# Exploring a nanobody interface with a pentacotripeptide-repeat region

Our target is the pentacotripeptide-repeat region of a PRORP domain-containing protein from Ensete ventricosum.

Target sequence: MSHFGRLRSLALPFMALEPKLLELFHEMQEEGLMPNSVTFVAVLTVCGHAGLVDKGIRIFESMKQRCNIKSGVEHYGCAVDLLARSGRLSEALNVIAKVP

Starting nanobody, numbered sequentially along the chain: QVQLQESGGGLVAAGGSLRLSCAASGNSFSLYAYGWYRQAPGKERELVASIGTSGRANYADSVKGRFTISRDNAKNTVYLAMASLKPEDTAVYYCAAWRFPGDPDDPDSIKFYLYWGQGTQVTVSS

Co-folded model of the target and the binder:
């Protein structure tokens, strides 16, 4: 990343995804908390505000797989909202089709 | 990589006490959070107590006031002191360790490390 682009990123009003998520998971470790369904909603909300859809989905899948978290209806709702707001309607419909 | 070995389980009468130990091998014991989980026959594994890197402890409602989790960073060991044991506390008890550092290969991502011990049986007779 160029020096100018790096400075613009630091100056933007939205916070970069990395600092907010690092702070969240650092605090979880200090408090002795394991990721759960609420943690997943928080990650998707942060990613949605930052416009980082693909990263949010990858973090979700990694957390779900490695921490054995089962997806609930609220998780599918957050995923659909993130995809739809990003203009990825076909993917959003596929997620809706998977909801039991 | 962390390996966890539980000990201290056994048979105890209702109202009795036990102390479980979880010896952790590997690097960086102080960087992990730890928890004790239990699984009774026919039930799902449930969190009993956890302890963060700050020393903050959390407890399931069913064990508050009876169980105490602690960690000894000098001995790389986590303990679960169990008092006023009830038959419903009968289960296999598992130690878990977890750490969620930033990903050095992707600064916008998190690594999820989770390790489990083999378990130790606790049986509380009525």
């Amino acid at each position: 990343m160029s020096h100018f682009g790096r400075l613009r990123s630091l100056a933007l009003p939205f916070m970069a995804l990395e600092p907010k998520l690092l702070e969240l998971f650092h605090e979880m470790q200090e408090e002795g908390l394991m990721p759960n369904s609420v943690t997943f909603v928080a990650v998707l909300t942060v990613c949605g505000h930052a416009g980082l859809v693909d990263k949010g989905i990858r973090i979700f899948e990694s957390m779900k797989q490695r921490c054995n978290i089962k997806s609930g209806v609220e998780h599918y709702g957050c995923a659909v909202d993130l995809l739809a707001r990003s203009g990825r309607l076909s993917e959003a419909l596929n997620v809706i089709a998977k909801v039991p | 990589q962390v390996q966890l070995q539980e000990s201290g389980g056994g048979l105890v009468a209702a109202g009795g006490s036990l102390r479980l130990s979880c010896a952790a091998s590997g690097n960086s014991f102080s960087l992990y959070a730890y928890g004790w989980y239990r699984q009774a026959p026919g039930k799902e594994r449930e969190l009993v107590a956890s302890i963060g890197t700050s020393g903050r402890a959390n407890y399931a409602d069913s064990v508050k006031g009876r169980f105490t989790i602690s960690r000894d960073n000098a001995k790389n060991t986590v303990y679960l002191a169990m008092a006023s044991l009830k038959p419903e506390d009968t289960a296999v008890y598992y130690c878990a360790a977890w750490r969620f550092p930033g990903d050095p290969d992707d600064p916008d991502s998190i690594k999820f490390y989770l390790y489990w011990g083999q378990g130790t049986q606790v049986t509380v007779s009525s």

None of these binders has been made or tested, so every structure and binding effect is a prediction.

## T53H, N58L and I110P

Our first candidate, T53H with N58L and I110P, is predicted to weaken binding sharply. In the starting binder, CDR2's Thr53 and Asn58 hydrogen-bond to the target backbone at Gln29 and Glu31, while CDR3's Ile110 rests against target Leu22 and Phe25. Leucine cannot make a side-chain hydrogen bond, and proline may distort CDR3, but no reliable pose emerges to check either idea.

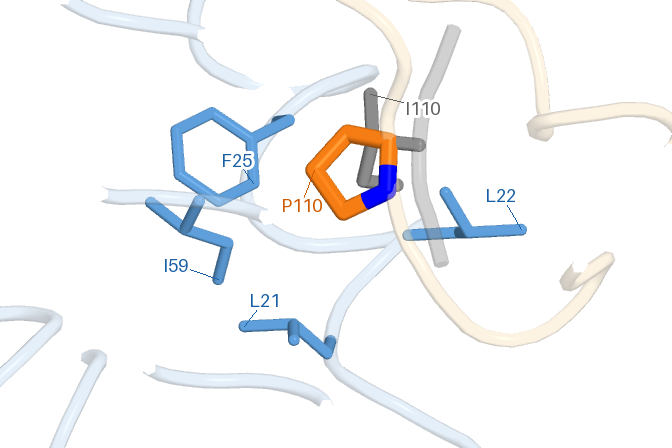
I110P near target Leu21, Leu22, Phe25 and Ile59, with the old side chain gray, the new one orange and target residues blue. In every panel, a dashed line is a polar contact in that particular model; the text goes by what most predictions agree on, which may be fewer bonds.

## G52R, D108P and F112V

Combining G52R, D108P and F112V is also predicted to weaken binding greatly. Binder Asp108 originally forms a salt bridge with target Lys55, and Phe112 fills a patch including target Phe25, Ile59 and Met63. The new pose is uncertain, but proline removes the charge, and valine is probably too short for that patch.

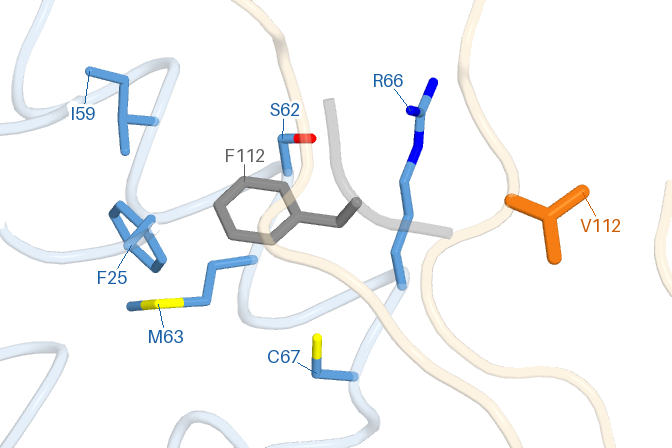
F112V overlaid on the earlier pose, with target Phe25, Ile59, Met63 and Arg66.

## G52D, G55N and W98D

With G52D, G55N and W98D, predicted binding weakens severely. Binder Trp98 normally covers target Gly32, Leu33 and Met34, and Gly52 lies near target Glu30 and Glu31. The aspartates may sacrifice that cover and repel those acids, though we have no dependable structure.

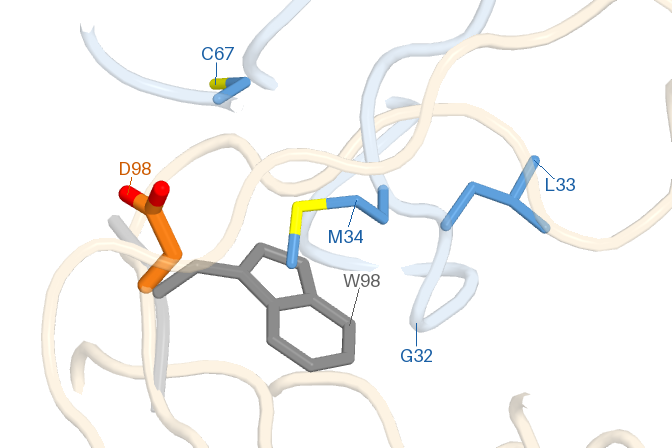
W98D on the earlier pose, beside target Gly32, Leu33, Met34 and Cys67.

## I51P and F100Y

Next, I51P and F100Y are predicted to weaken binding substantially, leaving the pose unresolved. Binder Ile51 only grazes target Gly32, so proline might act by disturbing the nanobody's own backbone. Binder Phe100 lies against target Phe25 and Pro35, nonpolar neighbors that may not suit an added hydroxyl.

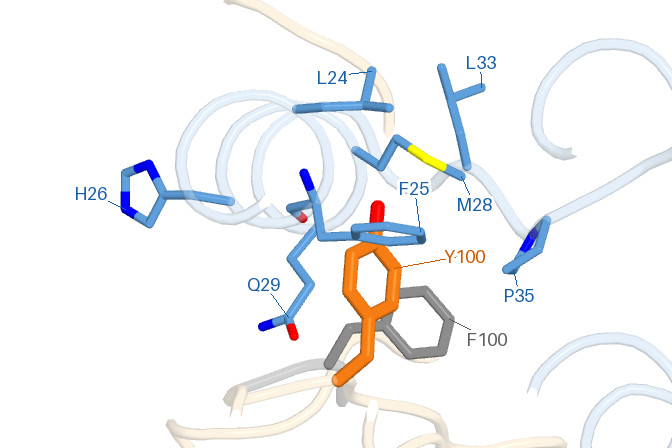
F100Y on the earlier pose, near target Phe25, Gln29 and Pro35.

## L31S, F100P and P101E

Together, L31S, F100P and P101E are predicted to weaken binding. Binder Leu31 and Phe100 both start with backbone hydrogen bonds to target Gln29. Proline at 100 removes an aromatic ring and the backbone NH, a plausible cost, although this candidate cannot be placed with confidence.

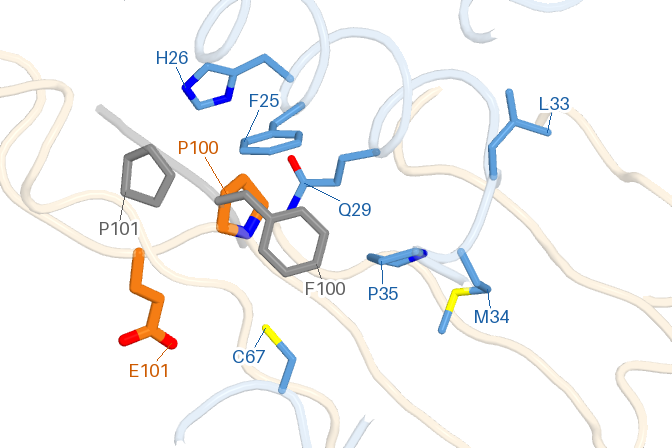
F100P and P101E with target Phe25, His26, Gln29 and Pro35.

## R99Y, F100Y and D106P

The CDR3 changes R99Y, F100Y and D106P weaken predicted binding too. Beforehand, binder Arg99 leans on target Gln29, while Asp106 has no lasting partner. Proline could reshape the loop, or the tyrosines could fit poorly; without a trustworthy pose, we cannot tell.

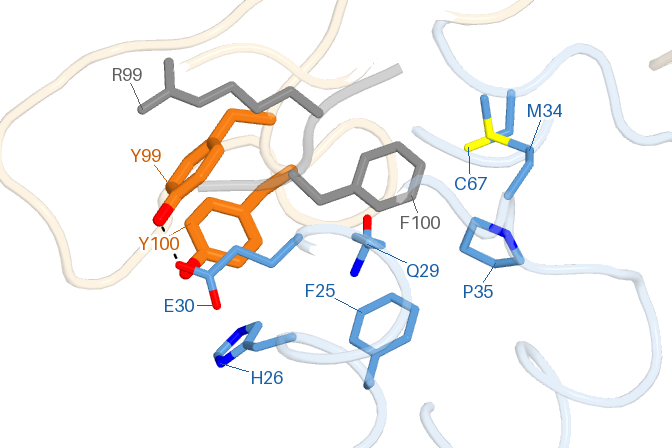
R99Y and F100Y with target Phe25, Gln29 and Pro35.

## S50D and S54A

For S50D with S54A, the prediction is much weaker binding and no settled pose. Binder Ser50 and Ser54 hydrogen-bond to the target backbone at Gly32 and Glu30. Neither a charged aspartate nor an alanine can replace a hydroxyl donor, which may explain the loss.

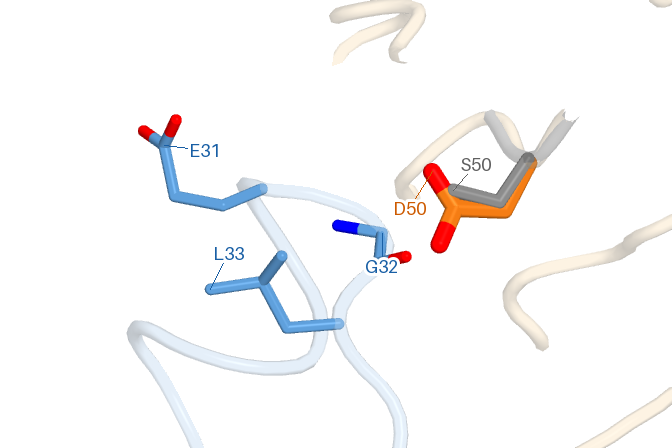
S50D on the earlier pose, beside target Glu31, Gly32 and Leu33.

## A33H, T53N and D108K

A33H, T53N and D108K are predicted to weaken binding markedly. Lysine puts a positive charge where binder Asp108 pairs with target Lys55, and histidine adds bulk near target Gln29 and Gly32. Repulsion is a reasonable suspect, but the new arrangement is unclear.

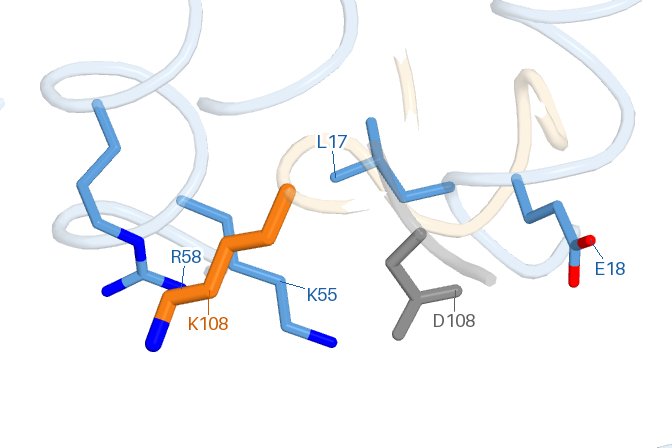
D108K on the earlier pose, with target Leu17, Glu18, Lys55 and Arg58.

## G52R and R99V

Pairing G52R with R99V is predicted to weaken binding drastically, again without a credible pose. Binder Gly52 skims target residues Gln29 through Gly32, and valine may lose Arg99's contact with target Gln29. Every candidate replacing this glycine fares badly, suggesting little room there, though none changes it alone.

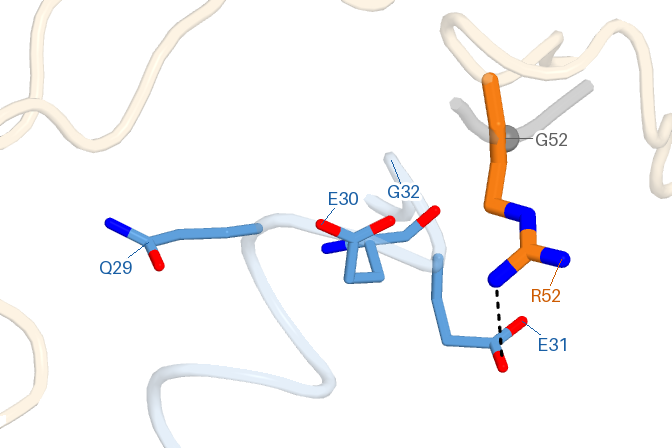
G52R beside target Gln29, Glu30, Glu31 and Gly32.

## S54H, K111D and F112Y

Now take S54H, K111D and F112Y, which are predicted to weaken binding. Binder Asp111 gains a salt bridge to target Arg66, but the nanobody shifts. Its His54 touches target Glu30 without serine's hydrogen bonds, Thr53 loses its backbone bond to target Gln29, and Tyr112 meets only target Pro35 and Cys67. The new charge pair apparently cannot repay those losses.

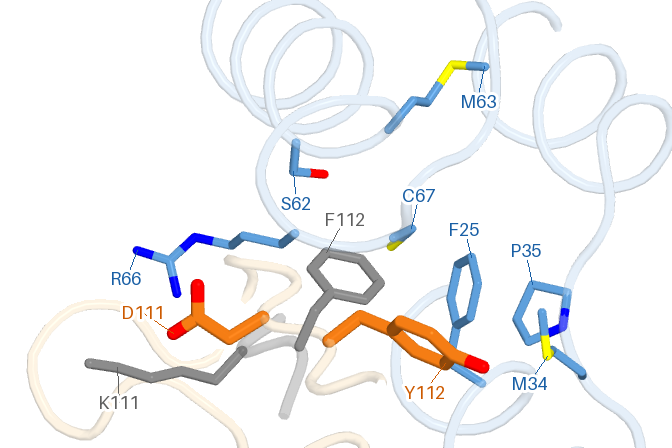
F112Y and K111D with target Phe25, Pro35, Arg66 and Cys67.

## R56I and L114M

R56I and L114M leave predicted binding about the same. Binder Ile56 still touches target Glu31 but gives up arginine's salt bridge. Met114 keeps target Cys67 and loses target Met34, which binder Tyr37 and Leu47 now contact. Gains may offset losses, and the starting nanobody remains the best design so far.

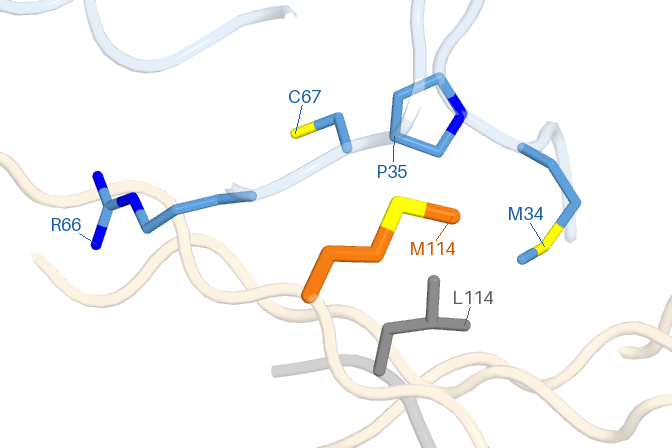
L114M with target Met34, Pro35, Arg66 and Cys67.

## S109G, K111Q and L114W

S109G, K111Q and L114W are predicted to strengthen binding. Binder Trp114 keeps leucine's contacts with target Met34 and Cys67 and extends to Pro35. Binder Leu47 and Ser50 also settle against target Met34, and Asn58 bonds to target Gly32, although Trp98 releases target Gly32 and Leu33.

Neither Gly109 nor Gln111 steadily touches the target, so the broad ring on a nonpolar patch is the likeliest explanation, though it isn't isolated. We carry all three changes forward.

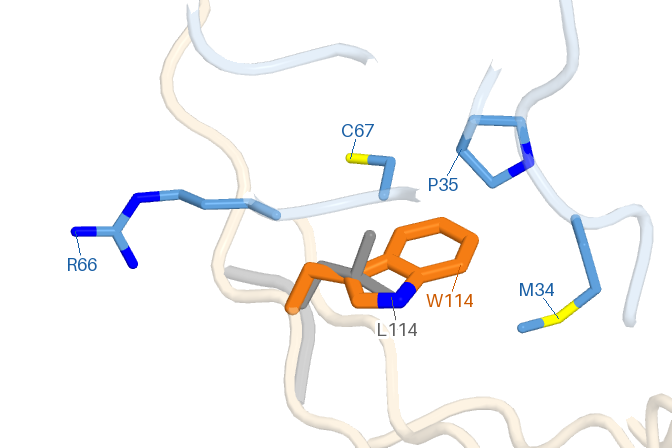
L114W with the old binder overlaid on the new pose, near target Met34, Pro35, Arg66 and Cys67.

## T53K and W114S

Against this new baseline, T53K and W114S are predicted to weaken binding. Binder Lys53 adds a salt bridge to target Glu30, but Ser114 merely brushes target Met34. The pose moves, and binder Leu47 and Ser50 lose that methionine as well. This supports the idea that position 114 needs a large nonpolar side chain.

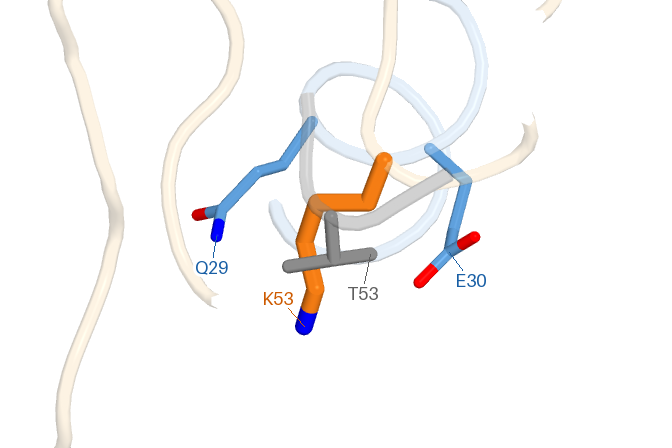
T53K beside target Gln29 and Glu30.

## F100W and F112Y

With F100W and F112Y, predicted binding strengthens. Binder Trp100 preserves the contact with target Phe25 and the backbone bond to Gln29. Binder Phe112 by now rests only on target Phe40; tyrosine keeps that, reaches target Arg66 and Cys67, and adds a hydrogen bond to Ser62 and a backbone bond to Arg66.

A ring with a polar tip seems to suit this mixed surface. F112Y appeared earlier in a weaker candidate, so its companions probably matter. Both changes join the best design so far.

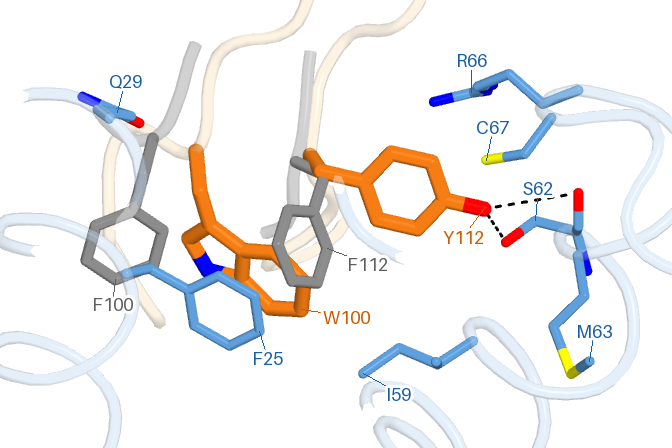
F112Y and F100W with target Phe25, Gln29, Ser62, Arg66 and Cys67.

## S54T and R99L

S54T with R99L makes no appreciable difference to predicted binding. Binder Thr54 retains a hydroxyl and all of serine's bonds to target Glu30. Position 99 hardly reaches target Gln29 as either arginine or leucine. We keep neither change.

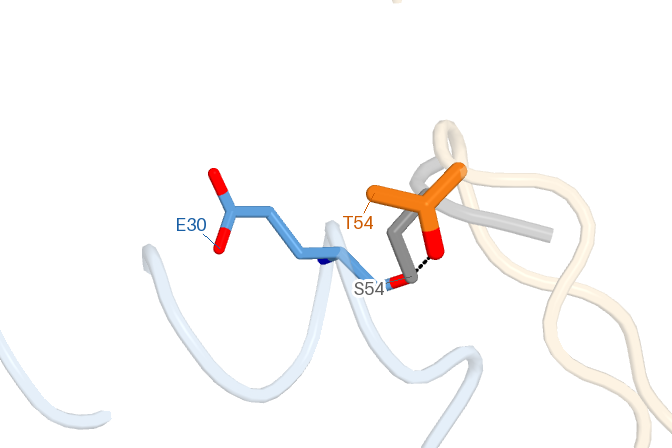
S54T beside target Glu30.

## A33L and R99N

Predicted binding also holds steady with A33L and R99N. Where binder Ala33 touches target Gln29, leucine also reaches Gly32, Leu33 and Met34, while binder Asn99 stays peripheral. The contacts don't explain why the extra packing brings no gain, and the best design so far stands.

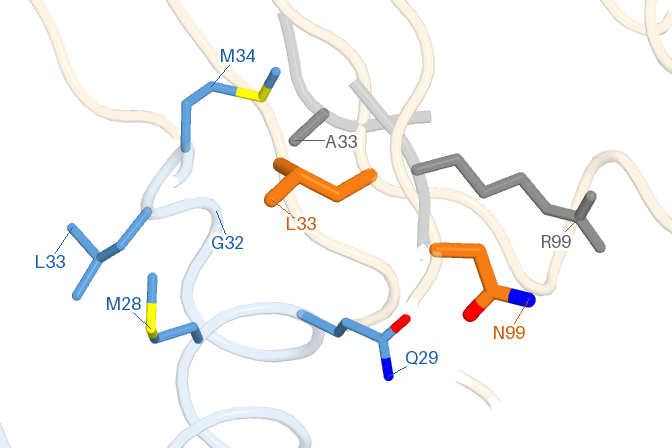
A33L and R99N with target Gln29, Gly32, Leu33 and Met34.

## W98F and G109S

The candidate carrying W98F and G109S is predicted to strengthen binding. Binder Phe98 retains target Gln29 and Pro35, trading Phe25 and Met28 for Met34. The restored binder Ser109 lightly touches target Leu22 and Lys55, and neighboring Asp108 gains a backbone hydrogen bond to that lysine. The smaller ring may fit better, or serine may steady the loop. Both changes go forward.

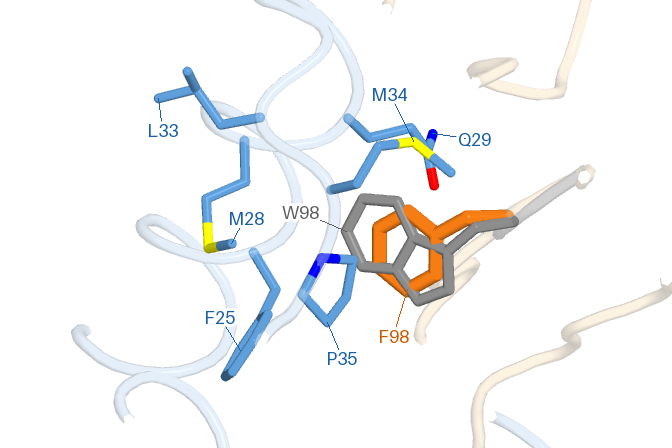
W98F with target Phe25, Met28, Gln29, Met34 and Pro35.

## S50R and P101Y

S50R and P101Y are predicted to weaken binding greatly, and no convincing pose remains. Binder Ser50 bonds to target Gly32 and nestles against Met34, whereas Pro101 scarcely meets target His26. Arginine may simply not fit. Alongside S50D, this suggests a preference for a small, neutral donor, though neither change appears alone.

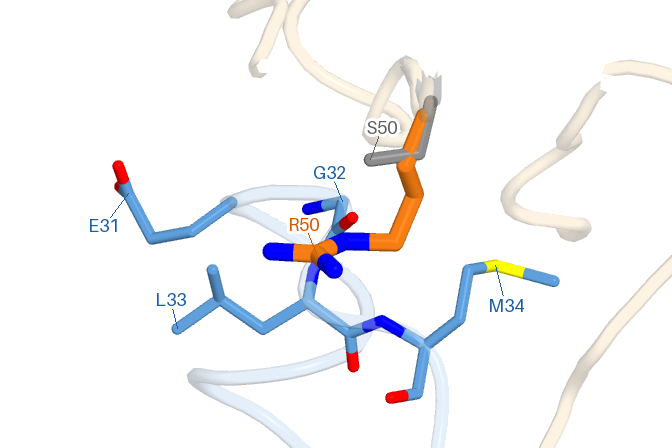
S50R on the earlier pose, with target Glu31, Gly32, Leu33 and Met34.

## N58P and Y112W

Introducing N58P and Y112W weakens predicted binding. Binder Pro58 touches target Gly32 but loses asparagine's bonds to the backbone there and at Glu31. Binder Trp112 keeps target Phe40 and Cys67 while losing Ile59 and the bonds to Ser62 and Arg66. A larger ring seems a poor substitute for those interactions, but either change could be responsible.

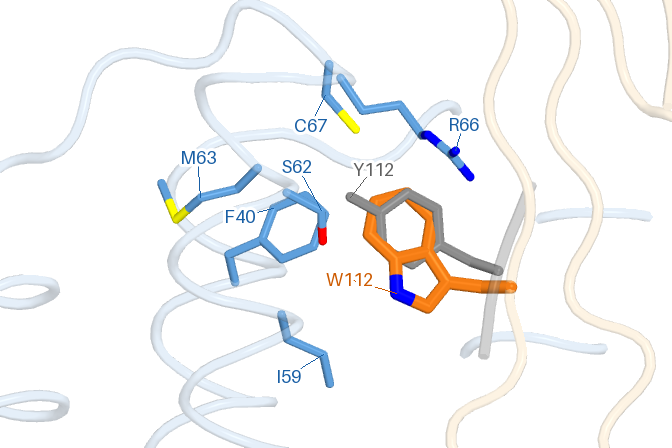
Y112W with target Phe40, Ile59, Ser62, Arg66 and Cys67.

## What this target wants

The best design overall carries W98F, F100W, K111Q, F112Y and L114W, which together are predicted to strengthen binding greatly over the start, with a confidently modelled interface.

Final sequence: QVQLQESGGGLVAAGGSLRLSCAASGNSFSLYAYGWYRQAPGKERELVASIGTSGRANYADSVKGRFTISRDNAKNTVYLAMASLKPEDTAVYYCAAFRWPGDPDDPDSIQYYWYWGQGTQVTVSS

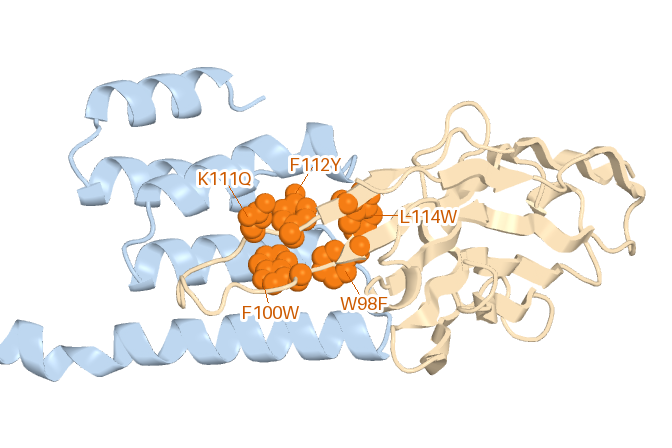
The whole final complex, with the target pale blue, the binder pale orange and side chains that differ from the start as orange spheres.

The predictions favor a CDR2 that hydrogen-bonds to the target backbone from Gln29 to Gly32. On the binder, that means keeping Ser50, Gly52, Thr53 and Asn58, with serine or threonine at 54.

In CDR3, they favor aromatics matched to their sites: phenylalanine at 98 and tryptophan at 114 around target Met34 and Pro35, tryptophan at 100 against target Phe25 and Val43, and tyrosine at 112, touching target Phe40 and Ile59 while bonding to Ser62. Nearby, binder Asp106 forms a salt bridge with target Lys55, which binder Asp108 and Ile110 also engage.

The candidates with weaker predicted binding suggest avoiding new prolines in these loops, charged residues at binder positions 50 and 52, and small replacements for the aromatics, though all these lessons come from combined changes. In these models, a new salt bridge does not make up for lost packing or lost backbone hydrogen bonds.